# A nanobody against an archaeal CRM domain

The target was a CRM domain-containing protein from a Euryarchaeota archaeon, and the sequence used may represent one domain of a larger protein.

Target sequence: MSNIPERIRLMASDSRLQVTVRVGKSGLTESVSQELEAQLVRNEVVKAKLNRGLAQDSAARELLWRQLEEAASARLVMARGNVAVFWRR

The site spanned two helical stretches of the target. One presented Glu30, Ser33, Gln34 and Glu37, and the other presented Ala60, Leu63, Leu64, Gln67, Leu68, Glu70, Ala71 and Ala72. Leu28, Thr29, Leu54, Ala55 and Ser73 lay in loops. The binder was a nanobody (VHH) of 117 residues.

Starting nanobody: EVQLVESGGGLVQPGGSLRLSCVGSGRFDDAILMGWYRQAPGQEPEFLARIKFRRSATYADSVKGRFTISRDLAKSTVYLQMDYLKPEDTAVYYCNALVFMEPEPAWGQGTQVTVSS

Backbone model:
Amino acid sequence: MSNIPERIRLMASDSRLQVTVRVGKSGLTESVSQELEAQLVRNEVVKAKLNRGLAQDSAARELLWRQLEEAASARLVMARGNVAVFWRR
Amino acid sequence: EVQLVESGGGLVQPGGSLRLSCVGSGRFDDAILMGWYRQAPGQEPEFLARIKFRRSATYADSVKGRFTISRDLAKSTVYLQMDYLKPEDTAVYYCNALVFMEPEPAWGQGTQVTVSS
Repeated sequence: MSNIPERIRLMASDSRLQVTVRVGKSGLTESVSQELEAQLVRNEVVKAKLNRGLAQDSAARELLWRQLEEAASARLVMARGNVAVFWRR
Repeated sequence: EVQLVESGGGLVQPGGSLRLSCVGSGRFDDAILMGWYRQAPGQEPEFLARIKFRRSATYADSVKGRFTISRDLAKSTVYLQMDYLKPEDTAVYYCNALVFMEPEPAWGQGTQVTVSS
């Protein structure tokens, strides 16, 4: 069972948290995963956004987020629409 | 779609070394994670090593320091170098690959490694 602290969940849900990682039409590249991982060294949470049309439906978005979680050694805290928040694991 | 073929298994004496190869076809270059697992008869499958793209490797405690995973993109191949082999390393060894937007990893058919005096 995942143990994500309540503090982290509150930070992730804060509407003022800005997107600083974008997954473009090239998808989940090494550079995108490296960028997310690097930002998580500097910040407890990082918000990422998918380019429009990269995922066809919610299942595809969830799969992409789970793959990014693995590739960046991160922890998915929450996802809504084309936006998700990750925590340093 | 990705197809994976393992090779390099065989019979080796305790203390010996083997290098396993996992050759991929299809969308193998799109793999974001590749790994090695093993399964002995009557045992659960065991994670051994994983590599992300070309960057970082993660190892199970049981093989840390003895096994090394590496990738050769030009040959579409992932290797598992196994040193200081022990009888308890006897198992069928499998590679897998997680390809972008594929929900399940692709698996090879396995290669037998037997460590016996």

Residues are numbered sequentially along each chain, not by an antibody scheme. Each round made changes to the template, meaning the best nanobody found up to that point, and was judged against it. All structures and effects on binding were computed rather than measured, and they may be mistaken.

## The starting contacts of CDR2 and CDR3

Round 1 made R54N/R55Y/M101Y. In CDR2, Arg54 had only grazed target Glu30, while Arg55 lay against target Glu30 and Gln34 and formed a salt bridge with Glu37. Met101 in CDR3 touched target Ala60 and Leu64, with a backbone hydrogen bond to Gln67. Computed binding went down, and the variant could not be placed reliably on the target. Removing two positive charges beside acidic residues may have contributed, as may the bulk of the tyrosines.

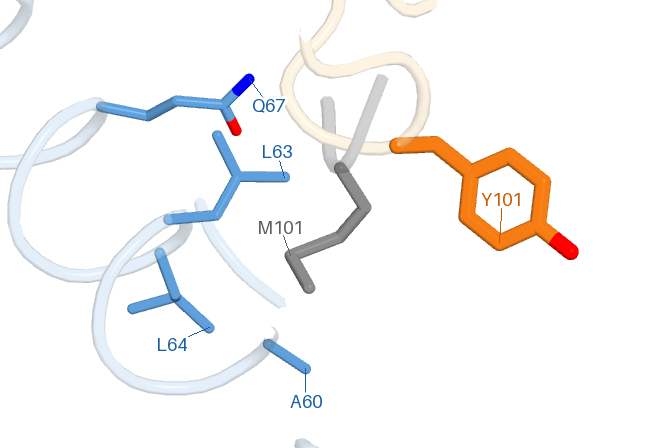
M101Y, with the variant laid onto the earlier design's pose, is shown by target Ala60, Leu63, Leu64 and Gln67, with the old side chain gray, the new one orange and target residues blue. Dashes in these pictures mark polar contacts in a single prediction; only those that persist from model to model count as bonds in the text.

Round 2 altered CDR3 with V99D/F100V/P103A. Val99 had made a backbone hydrogen bond to target Gln67, Phe100 had rested on target Gly27, Leu28 and Leu64, and Pro103 had met target Leu63. The variant scored below the template, and its binding mode was uncertain. Smaller side chains and an added charge were plausibly a poor match for this leucine-rich surface.

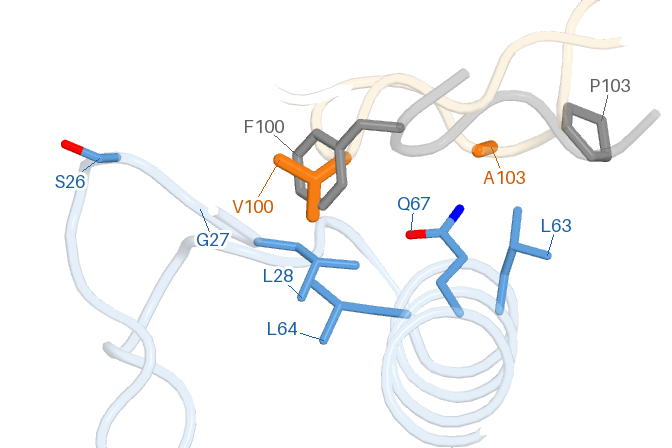
F100V/P103A is shown near target Gly27, Leu28, Leu63, Leu64 and Gln67.

In round 3 the changes were F53S/R55G/L98K. Phe53 in CDR2 had covered target Thr29, Glu30, Ser33 and Ala71, Arg55 had held its salt bridge to target Glu37, and Leu98 in CDR3 had brushed target Gln67. The predicted effect was negative. No dependable complex emerged, perhaps because CDR2 had given up two large contacting side chains at once.

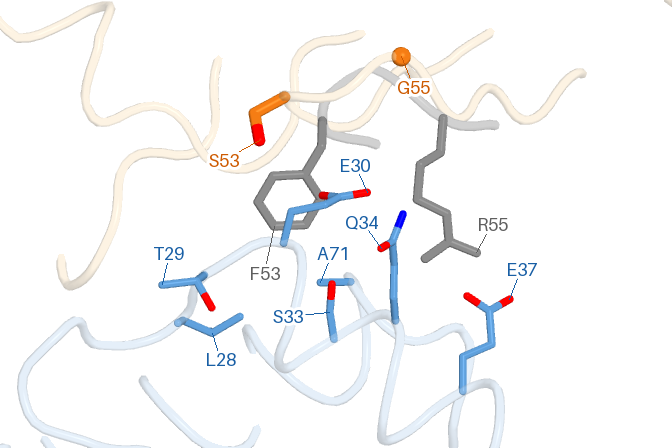
F53S/R55G is shown beside target Thr29, Glu30, Ser33, Gln34, Glu37 and Ala71.

Round 4 combined R55N/P103L, replacing the arginine paired with target Glu37 and the proline against target Leu63. Computed binding fell, and the model settled on no clear pose. Asparagine cannot form a salt bridge, and losing proline may have loosened CDR3. Every variant lacking Arg55 had so far scored lower, but each carried other changes, so the starting design remained the template with the cause unresolved.

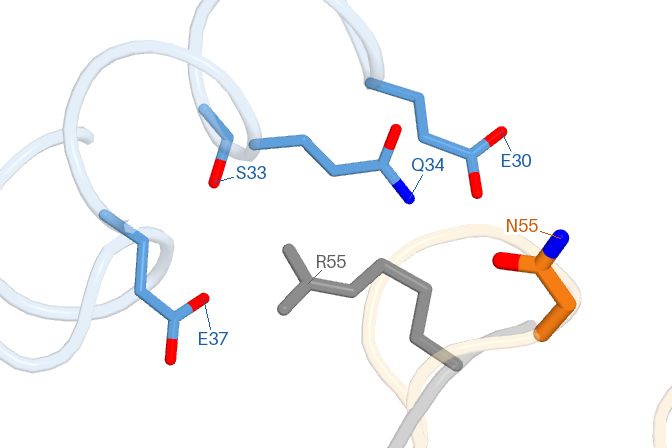
R55N is shown opposite target Glu30, Ser33, Gln34 and Glu37.

## The helix face around Gln67 and Glu70

Round 5 made the single change I32Y in CDR1, where isoleucine had touched target Leu28 and Gln67. This variant scored above the starting design and became the template. Tyr32 lay along target Gln67, Glu70 and Ala71 and formed a hydrogen bond to Glu70. Tyrosine offers a flat ring to cover a helix surface and a hydroxyl to meet a carboxylate, a combination that probably explained the gain. Nearby, the binder's Phe100 left target Gly27 and gained Thr29 and Ala71, while its Phe53 lost target Thr29 and its Arg55 lost target Glu30.

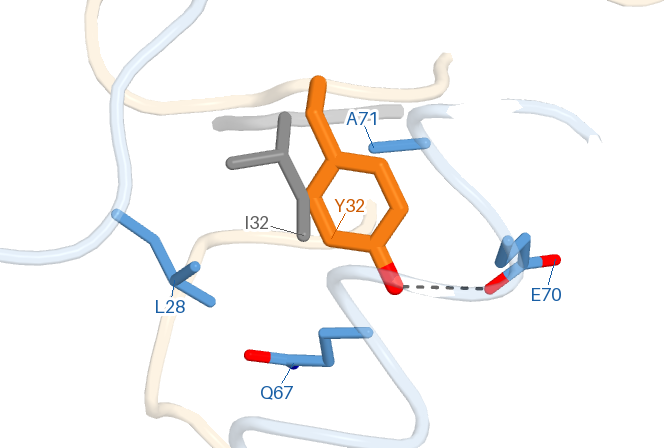
I32Y is shown with target Leu28, Gln67, Glu70 and Ala71.

Round 6 introduced D29S/L98K. Asp29 in CDR1 had no lasting contact with the target, and Leu98 now sat at the very edge of target Glu70. Computed binding went up, and both changes were carried forward. Ser29 also stayed clear of the target, whereas Lys98 lay against target Glu70 and formed a salt bridge with it. That pairing was the more visible explanation, although removing a negative charge near an acidic site could also have helped. L98K had been part of the lower-scoring round 3, but on another template and with different partners.

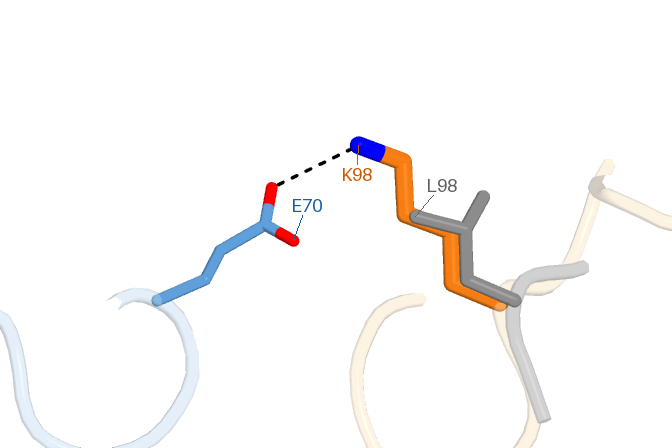
L98K is shown next to target Glu70.

Round 7 removed two side chains with F53G/M101G. Phe53 had been touching target Glu30, Ser33 and Ala71, and Met101 target Ala60 and Leu64. Computed binding was essentially unchanged, and the template was kept. Gly53 only skimmed target Glu30, and Gly101 retained the backbone hydrogen bond to target Gln67. The binder's framework Arg71 gained a salt bridge to target Glu30, and its Phe100 reached target Gln67. Either the deleted side chains had contributed little or the new contacts made up for them.

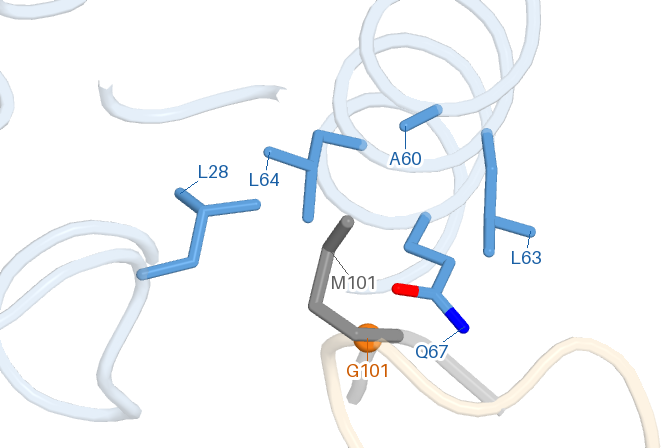
M101G is shown near target Leu28, Ala60, Leu63, Leu64 and Gln67.

Round 8 tested Y32G alone, taking away the tyrosine that covered target Gln67, Glu70 and Ala71 and hydrogen-bonded to Glu70. The predicted effect was strongly negative, and no trustworthy pose remained. Glycine supplies neither ring nor hydroxyl and makes a loop more flexible, so the result suggested that Tyr32 helped fix the nanobody on this helix.

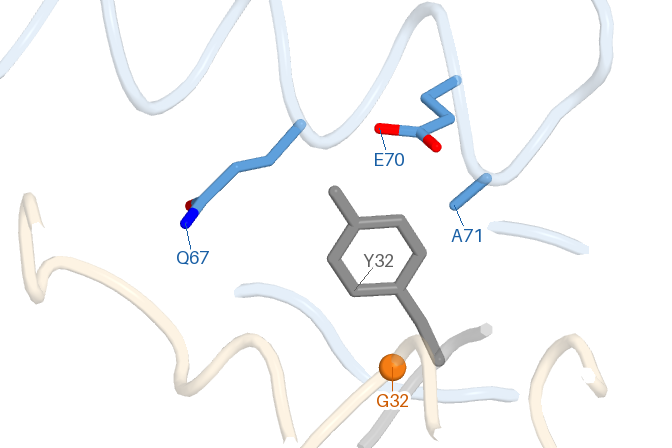
Y32G is shown facing target Gln67, Glu70 and Ala71.

## Around Ala71 and the leucine patch

In round 9, F100D replaced the CDR3 phenylalanine lying on target Leu28, Thr29 and Ala71. The variant scored below the template. Asp100 still touched target Leu28 and formed a hydrogen bond to its backbone. The binder's Tyr32 gained target Leu28, and its Phe53 shifted from target Ala71 to Thr29. The new hydrogen bond apparently did not repay the loss of an aromatic ring and the cost of placing a charge against a largely nonpolar surface.

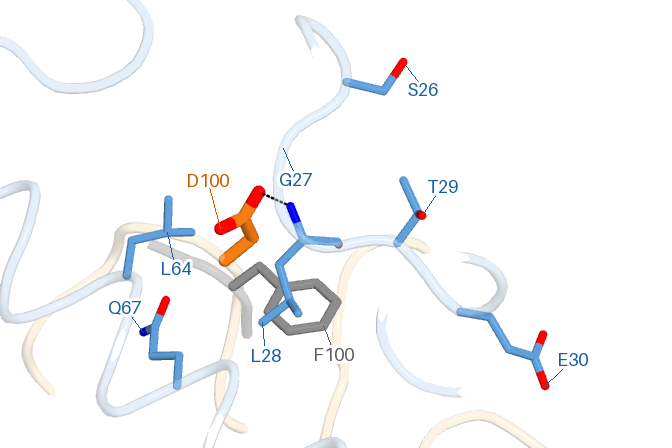
F100D is shown among target Gly27, Leu28, Thr29, Leu64 and Gln67.

Round 10 made K52S in CDR2. Lys52 had formed a salt bridge with target Glu37, lain against target Ala71, and hydrogen-bonded to the backbone of Ala71 and to Ser73. Computed binding dropped sharply. Ser52 kept only a glancing contact with target Ala71, and the binder's Phe53 lost that residue too. Lysine's length and charge seem to have let it link the two helical stretches, which a short, neutral serine could not do.

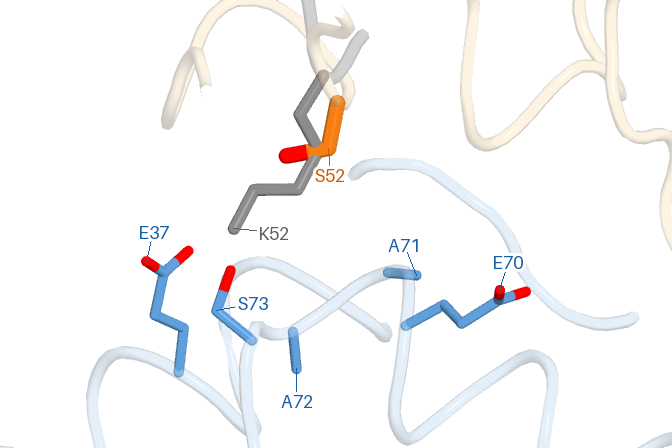
K52S is shown with target Glu37, Glu70, Ala71, Ala72 and Ser73.

Round 11 combined F53G/F100W/M101F. Phe53 had contacted target Glu30, Ser33 and Ala71, Phe100 target Leu28, Thr29 and Ala71, and Met101 target Ala60 and Leu64. The predicted effect was positive, and the variant became the template with all three changes.

Trp100 spread over target Leu28, Leu64, Gln67, Leu68 and Ala71 and hydrogen-bonded to the backbone of Leu28. Phe101 kept target Ala60, Leu64 and the backbone bond to Gln67, and extended to Leu28, Leu54 and Ala55. Gly53 made only faint contact with target Glu30 and Gln34. Fuller coverage of the hydrophobic patch was the likely benefit, with tryptophan able to donate a hydrogen bond while remaining mostly nonpolar. None of the three changes was tested alone, however.

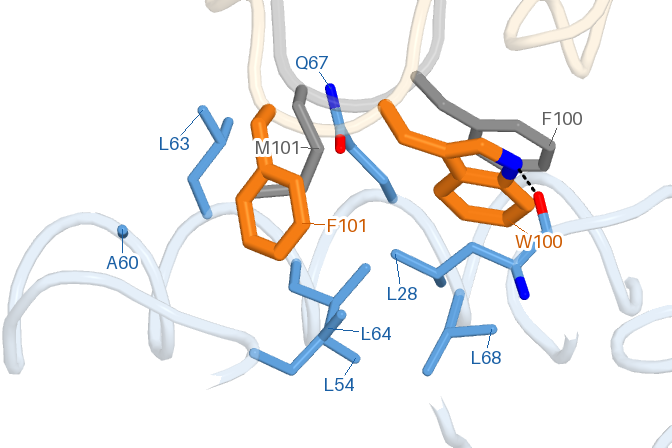
F100W/M101F is shown against target Leu28, Leu54, Ala60, Leu63, Leu64, Gln67 and Leu68.

## The acidic rim and the Gln67 contacts

Round 12 made R54N/V99I. Both old residues had interacted through backbone hydrogen bonds, Arg54 with target Glu30 and Val99 with target Gln67. The variant scored about level with the template and was not adopted. Ile99 preserved its bond, Asn54 was only marginally in contact with target Glu30, and the binder's Lys52 lost its bond to the backbone of target Ala71. Neither original side chain appeared to be critical.

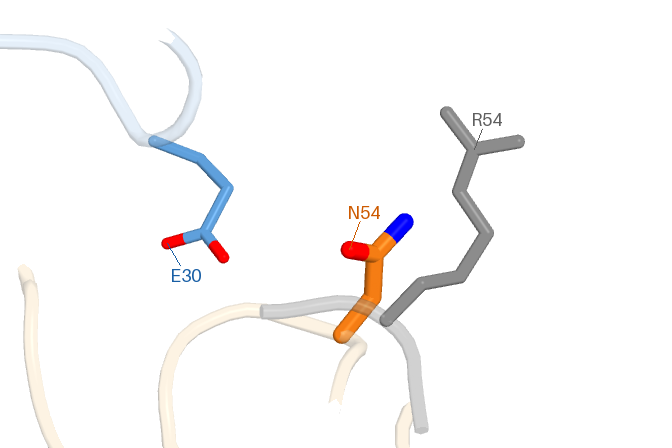
R54N is shown beside target Glu30.

Round 13 paired D30F/R54N. The binder's Asp30, in CDR1, had no persistent target contact, while Arg54 had its backbone bond to target Glu30. Computed binding went down steeply, and the complex could not be modelled with confidence. Since R54N had been tolerated in round 12, D30F was the likelier cause. The contacts did not explain the loss, though a change in the shape of CDR1 was one possibility.

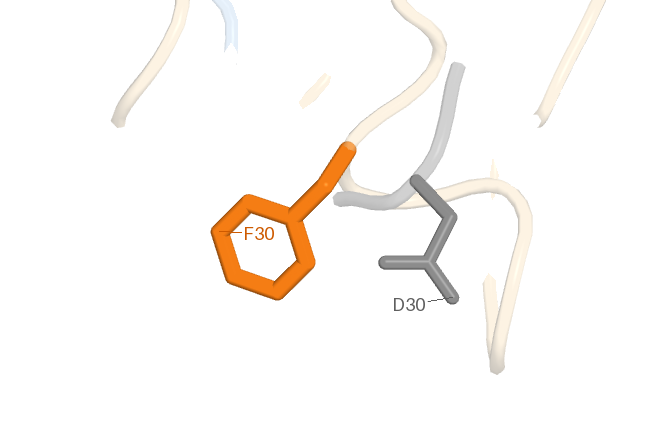
D30F is shown with the variant laid onto the earlier design's pose, with no target residue close enough to be drawn.

The changes in round 14 were Y32L/F101L/E102A. Tyr32 had covered target Gln67, Glu70 and Ala71, and Phe101 had filled the patch around target Leu28, Leu54 and Leu64. Glu102 in CDR3 had made a backbone hydrogen bond to target Gln67. This variant scored far below the template and had no well-defined pose. Leucine preserved hydrophobic character but not the rings or the tyrosine hydroxyl, and round 8 suggested that losing Tyr32 could account for much of the drop.

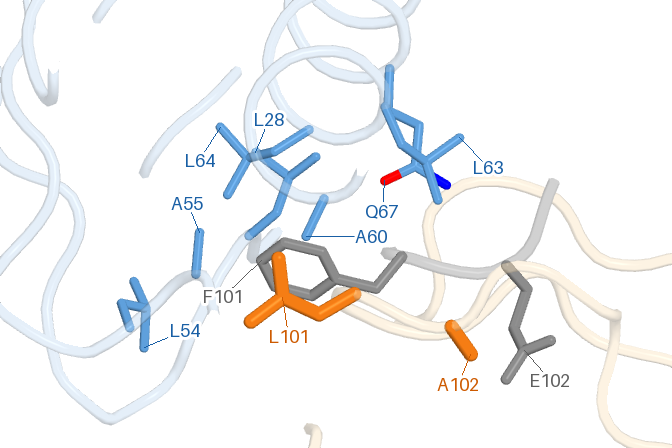
F101L/E102A is shown near target Leu28, Leu54, Ala55, Ala60, Leu64 and Gln67.

Round 15 tried R54N/S56E in CDR2, where Arg54 had its backbone bond to target Glu30 and Ser56 had no regular contact. The predicted effect was neutral, so the template stood. Asn54 kept the backbone bond, and Glu56 came close to the like charge of target Glu37. The binder's Arg55 gained contact with target Gln34, while its Lys52 lost the bond to the backbone of target Ala71. Any repulsion was presumably weak or offset.

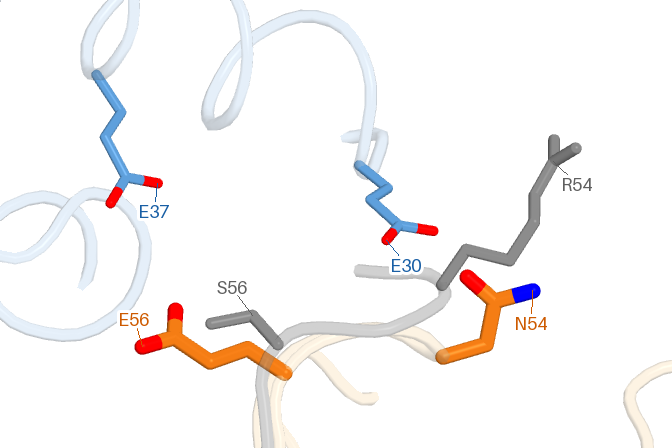
R54N/S56E is shown with target Glu30 and Glu37.

Round 16 made Y32L/F101N/E102Y, replacing the tyrosine bonded to target Glu70, the phenylalanine on the leucine patch, and the glutamate whose backbone met target Gln67. The predicted effect was large and negative, with no reliable placement of the nanobody. Polar asparagine was probably ill suited to the patch, but Y32L was shared with round 14 and could have dominated both results.

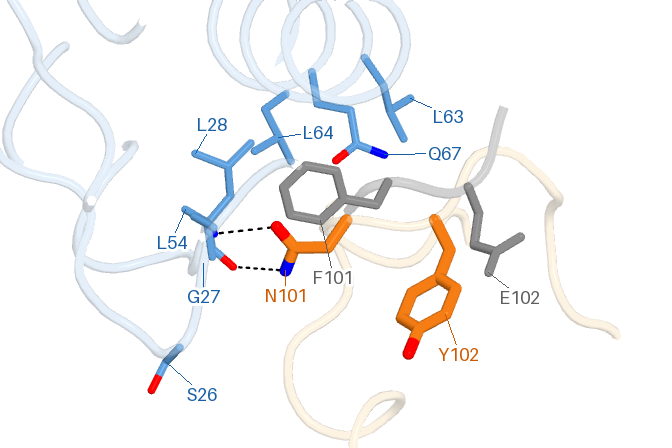
F101N/E102Y is shown near target Leu28, Leu54, Leu63, Leu64 and Gln67.

## CDR1 and the margins of the site

Round 17 restored the starting residue with Y32I, removing the ring that lay on target Gln67, Glu70 and Ala71. Computed binding fell a long way. Ile32 still touched target Gln67 and Ala71, but both the contact with Glu70 and the hydrogen bond to it were gone. This isolated change supported the inference that position 32 needed tyrosine's reach and polar tip, and that hydrophobic bulk alone was not enough.

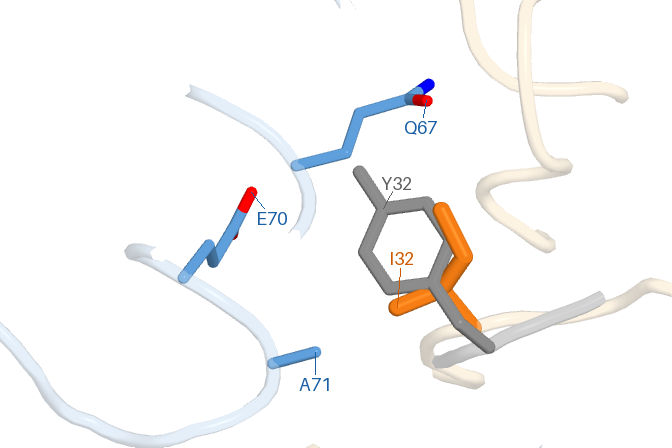
Y32I is shown against target Gln67, Glu70 and Ala71.

Round 18 combined R54N/A57T in CDR2. Arg54 had made the backbone bond to target Glu30, and Ala57 had made no stable contact. Computed binding hardly moved, and the changes were not kept. Neither Asn54 nor Thr57 engaged the target consistently, which suggested that the bond from position 54 was dispensable.

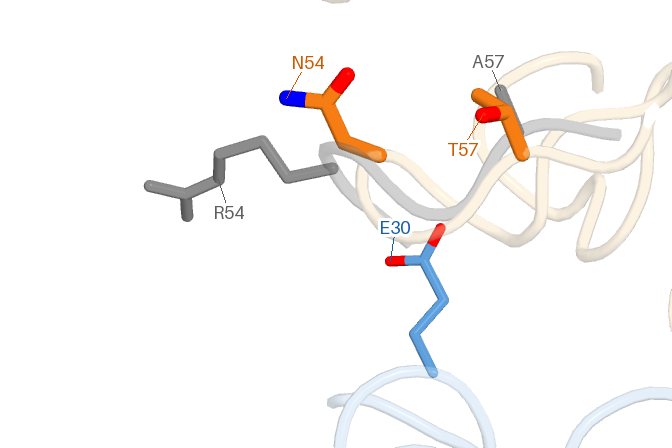
R54N/A57T is shown near target Glu30.

Round 19 made L33I/A57T/F101G. Leu33 in CDR1 had touched target Glu70, Ala57 had stayed off the target, and Phe101 had covered target Leu28, Leu54, Ala55, Ala60 and Leu64. The variant scored below the template. Ile33 still met target Glu70, Thr57 remained out of contact, and Gly101 kept only the backbone bond to target Gln67. The binder's Trp100 lost target Leu64 and gained Thr29. Loss of the phenyl ring was the most plausible cause, though it was not isolated. Glycine had been tolerated here in round 7, but it had then replaced a methionine with a smaller footprint, beside Phe100 instead of Trp100.

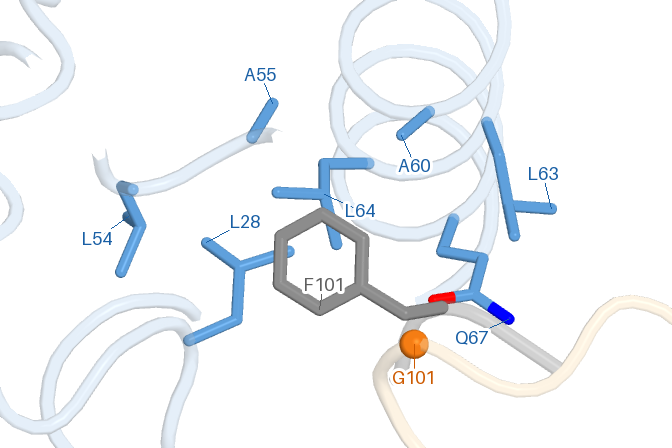
F101G is shown opposite target Leu28, Leu54, Ala55, Ala60, Leu64 and Gln67.

## What the target wants from a binder

The best design was the template from round 11, which differed from the start by D29S/I32Y/F53G/L98K/F100W/M101F. Its computed binding was far above that of the starting nanobody, and its interface was predicted with moderate confidence.

Final nanobody: EVQLVESGGGLVQPGGSLRLSCVGSGRFSDAYLMGWYRQAPGQEPEFLARIKGRRSATYADSVKGRFTISRDLAKSTVYLQMDYLKPEDTAVYYCNAKVWFEPEPAWGQGTQVTVSS

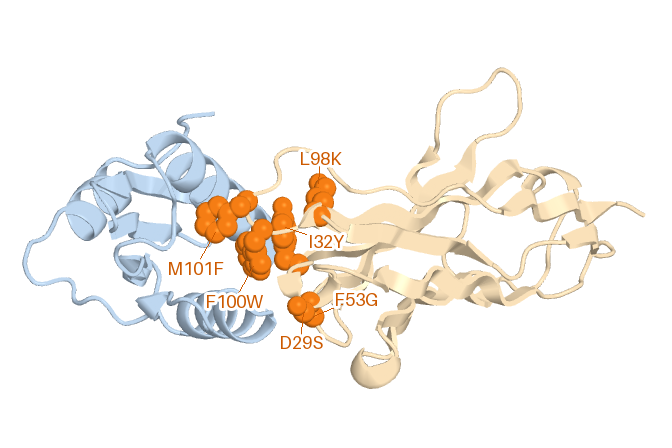
The whole final complex is shown with the target pale blue, the binder pale orange and the side chains that differ from the start as orange spheres.

The predictions most clearly favored two binder residues, each tested by single changes. Tyr32 covered the helix face and hydrogen-bonded to target Glu70, while Lys52 supplied a long, positive side chain linking target Glu37 with Ala71 and Ser73. They also favored large aromatics at binder positions 100 and 101, over the patch around target Leu28 and Leu64, and a lysine at 98 facing target Glu70, although these gains came from combined changes.

Backbone hydrogen bonds from binder residues 99, 101 and 102 held CDR3 against target Gln67. Leu33, Pro103 and framework Arg71 completed the binder's side of the interface, meeting target Glu70, Leu63 and Glu30 respectively. Binder positions 53, 54, 56 and 57 appeared tolerant in the combinations tried.

The predictions argued against glycine or aliphatic residues at binder position 32, a short neutral residue at 52, and an acidic residue at 100. Less directly, they disfavored shrinking Phe101, placing phenylalanine at binder position 30, and replacing Arg55, which was never tested alone and had no steady contact in the final model.